A minibinder against a Streptomyces carbohydrate-binding module protein

The surface that the binder covered was made mostly of loops, rich in aspartate, serine and tyrosine. It belonged to a Streptomyces protein containing a putative glycosyl hydrolase family 98 carbohydrate-binding module, and the binder was a helical chain of 70 residues. All structures and binding outcomes described here were computed, not measured.

Target sequence: MNVKRRTFTAITAMSIAGFCLPTAPIAVAATVNQGSQEQYLSEIDPLRSEYGVENESAEIDGEQYSQSVAMRADKSYVPYGDAEYNLGRKWRSFDATIGLRDDSPSESVLKFEVFGDGKVLYEEQMEIGESSEIDLNVSGKLRLTLKVSYQSSEDIDSYCYGVWGDARLSTP

Starting binder: SEELERVENDPEDAAQIKALKAQLDALLALGEMSPAEQALFYSLRDQLFKVWDRKTEKRQEVLRRQRAAQ

Structure prediction before any mutation:
Amino acid sequence: MNVKRRTFTAITAMSIAGFCLPTAPIAVAATVNQGSQEQYLSEIDPLRSEYGVENESAEIDGEQYSQSVAMRADKSYVPYGDAEYNLGRKWRSFDATIGLRDDSPSESVLKFEVFGDGKVLYEEQMEIGESSEIDLNVSGKLRLTLKVSYQSSEDIDSYCYGVWGDARLSTP
Amino acid sequence: SEELERVENDPEDAAQIKALKAQLDALLALGEMSPAEQALFYSLRDQLFKVWDRKTEKRQEVLRRQRAAQ
């Protein structure tokens, strides 16, 4: 049920035209310097990462994501890729568009997982041509781990590439 | 598509991959590898990855040409 009790009906809007100047509530003025901050994961050195994790521009389902983290996996020798990032409890949200890189084999199936302090926050199995926009609450987390695992039933005899498209942290 | 299937089913690539994987799997079957065997394993794995990189480049080229023709 919609319980949005933070109504803005008490906010007085002042006309800019004419002689009147707007009067801002003191509470609004106190929050005026609360700027959004955004940090792409591709601009951060992870605390650790597996072989085959790269920062790159990548294409998912025909769309380009210029500041992405790509992870590759194969069935037998490198069955997953992951990277762990220090959040320092400073961030509220993690956002990305996830999907397989378009140049992966057509039969590719990968599992995408996000962990906050070792706890699964998100899990999705994906195939080529699919994409999902994710927006996860990471408030209070010290560590963020991204993982892509090979899931195809057959050995495709190639890499499969999972992309965290424009993966980024934000606050507030 | 028929062109993508040719990339995936290239018999020269398939033979090379098969030979590399047989050697890699034999090394894994040893369990505990000597330093020399570990070095050989990673060298062979790098060779396999180069074959897979080449196949990925071929897929990219096919997709680029198909998109340009549309």

At the start, the binder's second helix and the early part of its third surrounded target Tyr77. The third helix then ran past the target's Asp157, Ser158 and Tyr159 toward Asp102, Asp103 and Glu59. Each trial mutated the best design so far and was compared with it.

Trial 1. Introduced into the binder, methionine in place of Leu24 and asparagine in place of Trp52 severely compromised predicted affinity. Leu24, in the second helix, had rested against target Tyr77. Trp52, in the third, had covered the target's Asp74 and Asp157 through Tyr159 and hydrogen-bonded to the Asp157 backbone. A small, polar asparagine probably could not fill that space, but the variant could not be placed reliably, and either mutation may have been responsible.

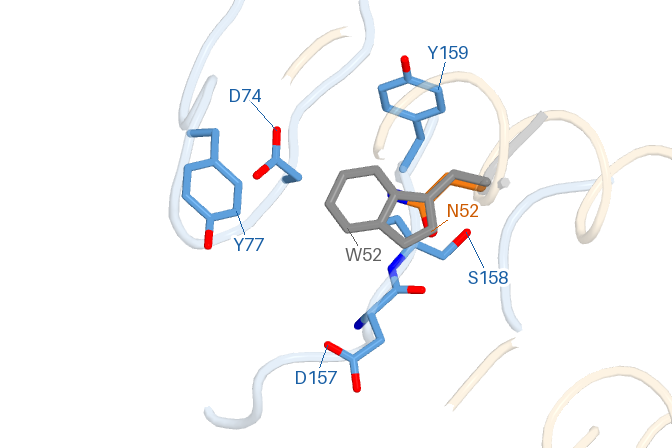
Asparagine in place of Trp52, laid onto the earlier pose, with the old side chain gray, the new one orange and target Asp74, Tyr77, Asp157, Ser158 and Tyr159 blue. Dashes in these pictures mark polar contacts in a single prediction; the text counts only contacts that most of the models share.

Trial 2. The effect of tyrosine in place of Asn9 and arginine in place of Thr56 was improved predicted engagement, and both were kept. Thr56 had simply packed against target Asp103 and Tyr161. Arg56 formed a salt bridge with Asp103 and hydrogen bonds to the backbones of Asp103 and Tyr159, despite lying near the target's Arg101. Neither residue at loop position 9 made steady contact, so arginine was the likelier contributor, though it was not tested alone.

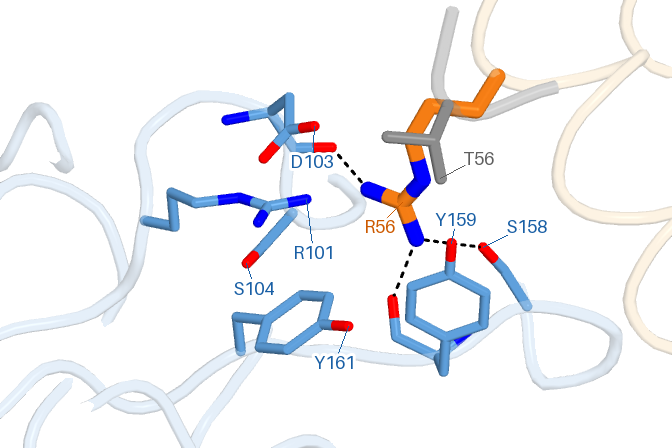
Arginine in place of Thr56, with target Arg101, Asp103, Ser158 and Tyr159.

Trial 3. Lysine in place of Leu24 with leucine in place of Gln60 made for a much worse predicted binder. No dependable pose emerged. Leu24 had packed on target Tyr77, and Gln60 on target Asp103. Putting a charge into a nonpolar contact and a hydrocarbon beside a carboxylate could each have been costly.

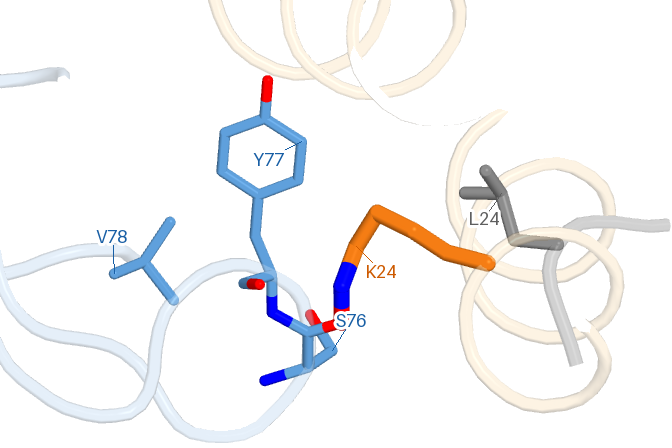
Lysine in place of Leu24, with target Ser76, Tyr77 and Val78.

Trial 4. As far as predicted binding went, threonine in place of Trp52 with lysine in place of Arg56 was highly detrimental. Thr52 hydrogen-bonded to target Arg72, but of the tryptophan's broad footprint it kept only Tyr159. Lys56 gave up the interactions with target Asp103 while remaining near the positive Arg101. Keeping the charge did not preserve the contacts, perhaps because lysine lacks arginine's spread of hydrogen-bond donors.

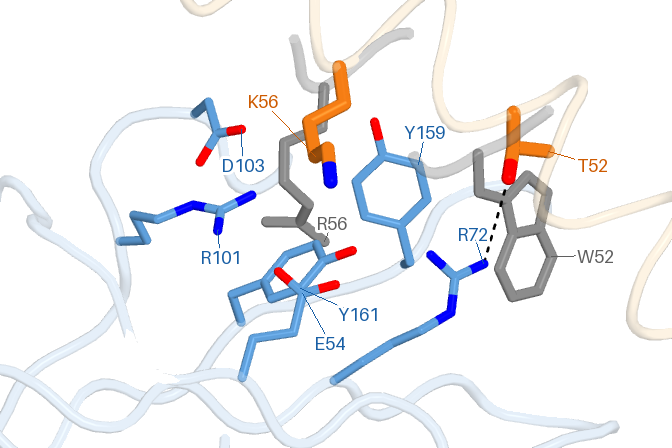
Threonine in place of Trp52 and lysine in place of Arg56, the old binder laid onto the new pose, with target Arg72, Arg101, Asp103 and Tyr159.

Trial 5. Modeling suggested that, with tyrosine in place of Lys21 and isoleucine in place of Phe49, the binder lost much of its affinity. Lys21 had lain against target Tyr77 and paired with Asp157, while Phe49 had packed on the target's Tyr51, Arg72 and Val78. Tyrosine could not supply the salt bridge, and isoleucine lacked the flat ring, but with no trustworthy pose these explanations remained conjecture.

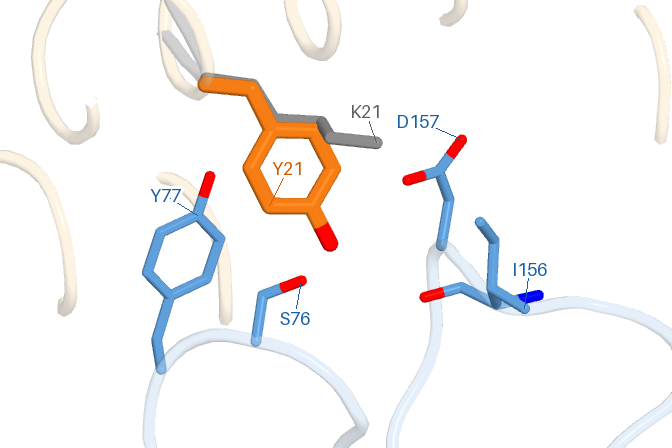
Tyrosine in place of Lys21, laid onto the earlier pose, with target Ser76, Tyr77, Ile156 and Asp157.

Trial 6. With methionine in place of Trp52, the modeled interface was plausibly less stable. Met52 still touched target Ser158 and Tyr159, but lost Asp74, Tyr77 and Asp157, including the backbone hydrogen bond. The pose shifted, and binder Lys55 lost its salt bridge to target Asp155. In this setting the large indole ring seemed to help seat the helix.

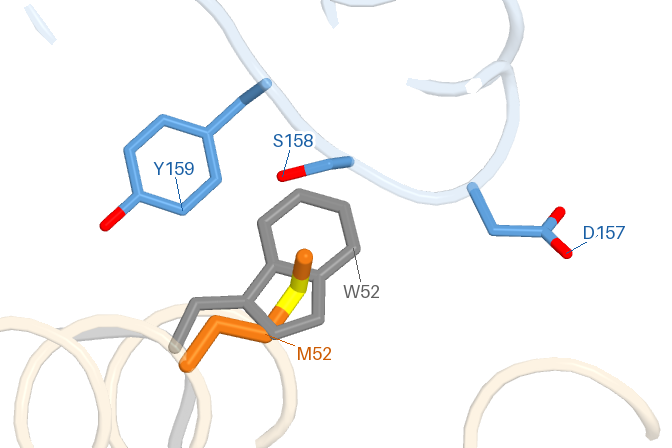
Methionine in place of Trp52, the old binder laid onto the new pose, with target Asp157, Ser158 and Tyr159.

Trial 7. Aspartate in place of Glu8 and isoleucine in place of Leu48 sharply compromised predicted affinity, leaving the binder's position uncertain. Glu8, in a loop, had made no steady contact, whereas Leu48 had packed on target Tyr77. Isoleucine branches closer to the backbone and may have fitted the ring or the helix less well, although the aspartate could not be ruled out.

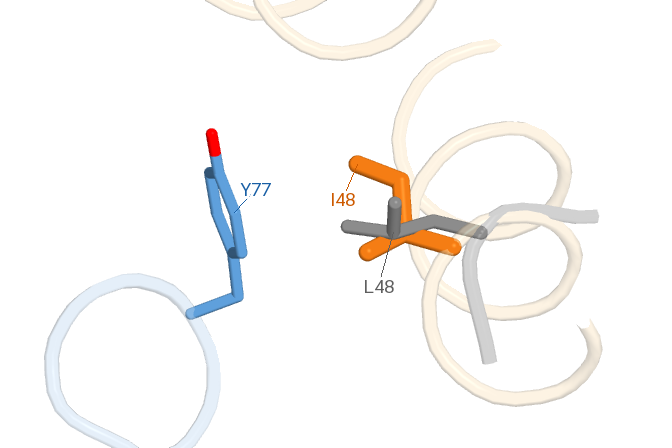
Isoleucine in place of Leu48, laid onto the earlier pose, with target Tyr77.

Trial 8. Arginine in place of Gln60 improved predicted engagement and was carried forward. Like the glutamine, it packed on target Asp103, though it also brought a positive charge near target Arg101. Elsewhere, binder Asp46 gained a hydrogen bond to target Tyr51, and binder Arg59 one to the Asp103 backbone. Extra positive charge may have suited this acidic loop, but the arginine's own contacts did not clearly explain the gain.

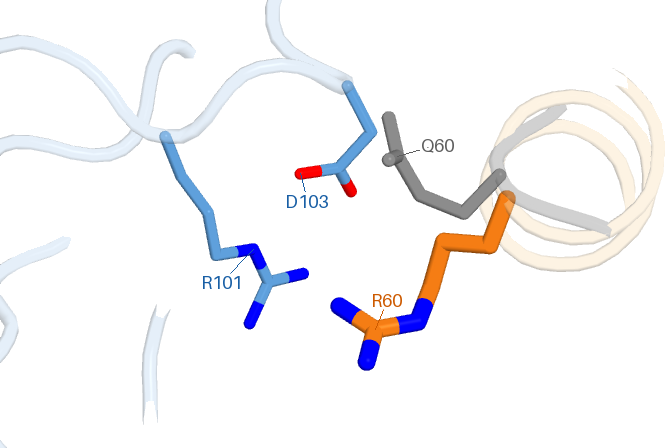
Arginine in place of Gln60, the old binder laid onto the new pose, with target Arg101 and Asp103.

Trial 9. Methionine in place of Trp52 with histidine in place of Arg56 made for a better predicted binder, which became the best design so far. His56 gave up the salt bridge but hydrogen-bonded to target Asp103 and Ser158 and to the backbones of Asp103 and Tyr159, without placing a like charge beside Arg101. Met52 lost the tryptophan's hydrogen bond and its contact with target Asp74, yet packed along Asp157 through Tyr159. Since methionine had hurt in trial 6, its effect apparently depended on its neighbors, now His56 and Arg60.

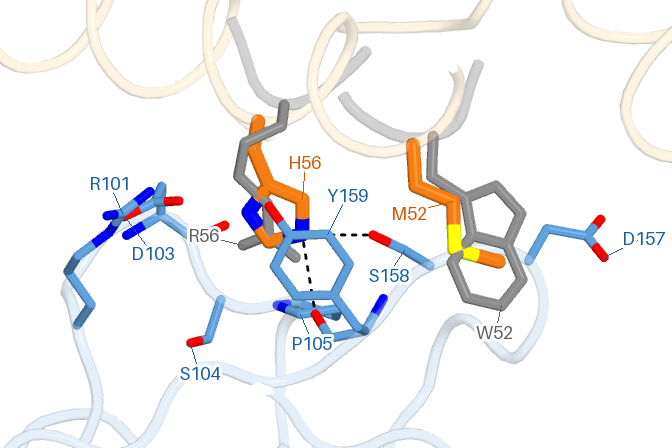
Methionine in place of Trp52 and histidine in place of Arg56, with target Arg101, Asp103, Asp157, Ser158 and Tyr159.

Trial 10. For predicted binding, phenylalanine in place of Leu63 was detrimental. Leucine, late in the third helix, had packed on target Asp102 and Asp103. The ring kept Asp102 but traded Asp103 for Gly62, and binder Arg67 lost its salt bridge to target Glu59. The bulkier side chain may have fitted this edge of the site less well.

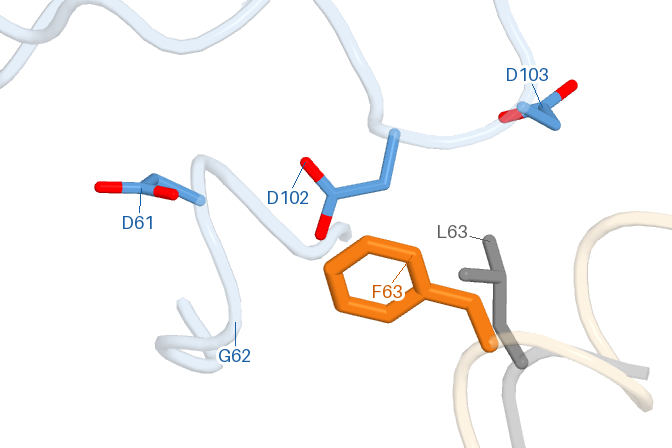
Phenylalanine in place of Leu63, with target Gly62, Asp102 and Asp103.

Trial 11. Modeling suggested that, with glycine in place of Ile17 and phenylalanine in place of Leu48, the binder lost affinity. Phe48 still packed on target Tyr77, but Gly17 lost isoleucine's contact with Asp157. Binder Lys21 also exchanged its bonds to target Ile156 and Asp157 for a hydrogen bond to Tyr77. Glycine may have loosened the second helix, or the larger ring may have crowded its neighbors.

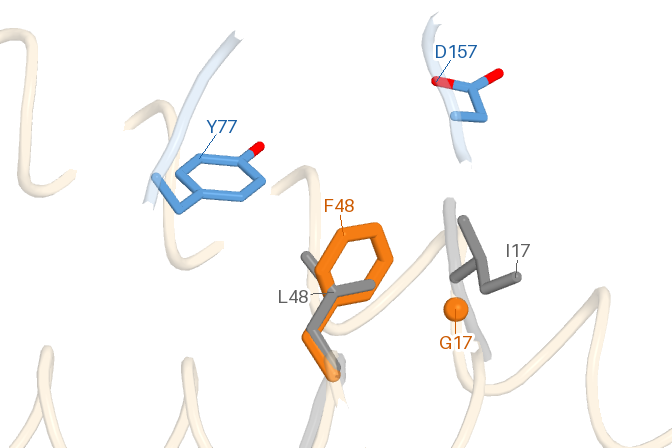
Glycine in place of Ile17 and phenylalanine in place of Leu48, with target Tyr77 and Asp157.

Trial 12. After glutamate was put in place of Arg67, the modeled interface was plausibly far less stable. Arg67, near the binder's C-terminus, had formed salt bridges with target Glu59 and Asp102. Glutamate lost both and set a negative charge beside Glu59. Attraction replaced by repulsion probably accounted for the cost, although distant contacts also rearranged.

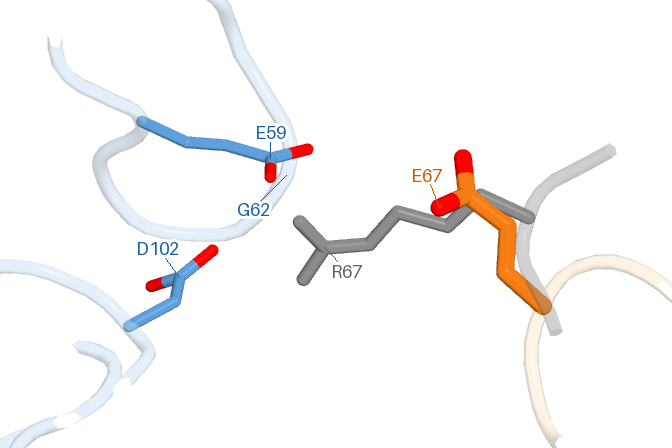
Glutamate in place of Arg67, with target Glu59, Gly62 and Asp102.

Trial 13. Lysine in place of Arg59 roughly conserved predicted affinity, and the arginine stayed. Lysine kept the packing and backbone hydrogen bond at target Asp103, but not the bond to the Ser104 backbone. Binder Arg67 again lost its bridge to target Glu59, suggesting that this bridge alone was dispensable and did not fully explain trial 10.

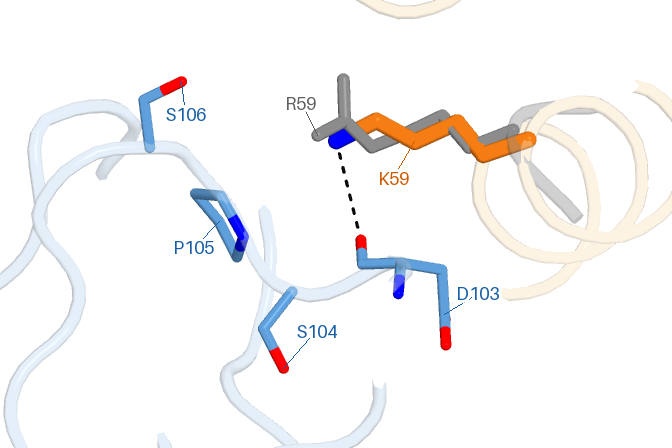
Lysine in place of Arg59, with target Asp103, Ser104, Pro105 and Ser106.

Trial 14. Asparagine in place of Lys55 with valine in place of His56 greatly reduced predicted engagement. Asn55 lost the salt bridge to target Asp155. Val56 only grazed the target's Arg101 and Tyr161, and its side chain could make none of histidine's hydrogen bonds. New salt bridges from binder Arg60 and Arg64 evidently did not make up for these combined losses.

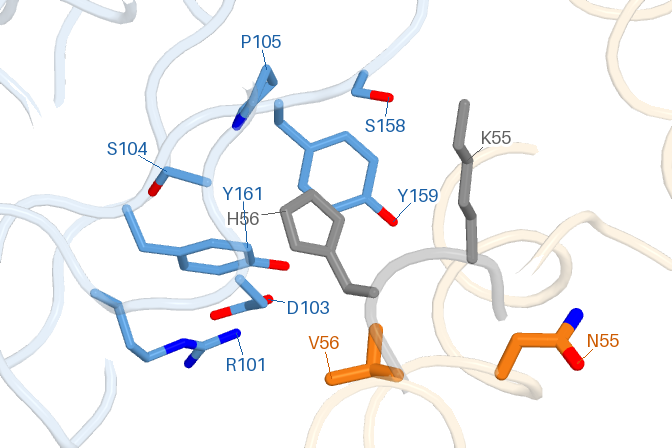
Asparagine in place of Lys55 and valine in place of His56, with target Arg101, Asp103, Ser158, Tyr159 and Tyr161.

Trial 15. Arginine in place of Lys21 with tyrosine in place of Arg45 made for a worse predicted binder. Arg21 kept the salt bridge to target Asp157 and hydrogen-bonded to Ser76 and Tyr77 instead of Ile156. Tyr45 kept the arginine's packing and added a hydrogen bond to target Asp74. However, binder Phe49 lost contact with the target's Tyr51, Asp74 and Val78, all touched by Tyr45, so the new ring may have displaced a better-fitting neighbor.

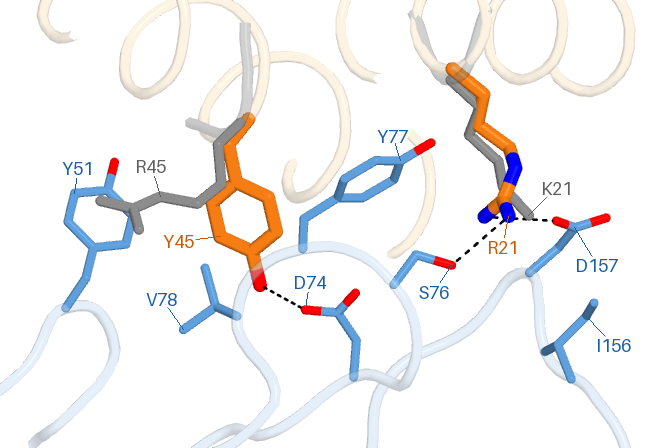
Arginine in place of Lys21 and tyrosine in place of Arg45, with target Tyr51, Asp74, Ser76, Tyr77, Val78 and Asp157.

The best design overall came from trial 9 and carried Tyr9, Met52, His56 and Arg60. It was predicted to bind far better than the starting design, in a well-defined pose where Tyr9 now packed on target Asp157 and hydrogen-bonded to its backbone.

Final binder: SEELERVEYDPEDAAQIKALKAQLDALLALGEMSPAEQALFYSLRDQLFKVMDRKHEKRREVLRRQRAAQ

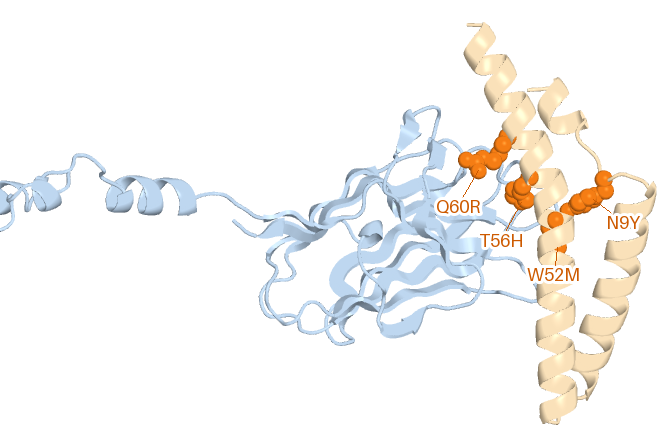
The whole final complex, with the target pale blue, the binder pale orange and the side chains that differ from the start as orange spheres.

The predictions favored a binder that enclosed target Tyr77 with leucines at positions 24, 28 and 48 and laid Phe49 against target Tyr51 and Val78, though that evidence came from contacts and paired mutations. Position 52 appeared to need a sizable nonpolar side chain, with methionine succeeding only alongside His56 and Arg60. Position 56 did best with hydrogen bonds linking target Asp103 and Tyr159. The acidic target residues were best met by positive binder residues: Lys21 at Asp157, Lys55 at Asp155, arginine or lysine at 59 and arginine at 60 beside Asp103, and Arg67 at Glu59 and Asp102. The clearest things to avoid were a negative charge at 67 and phenylalanine at 63. Less certainly, the predictions also disfavored small polar residues at 52, lysine or valine at 56, glycine at 17, and changes of shape or charge around target Tyr77.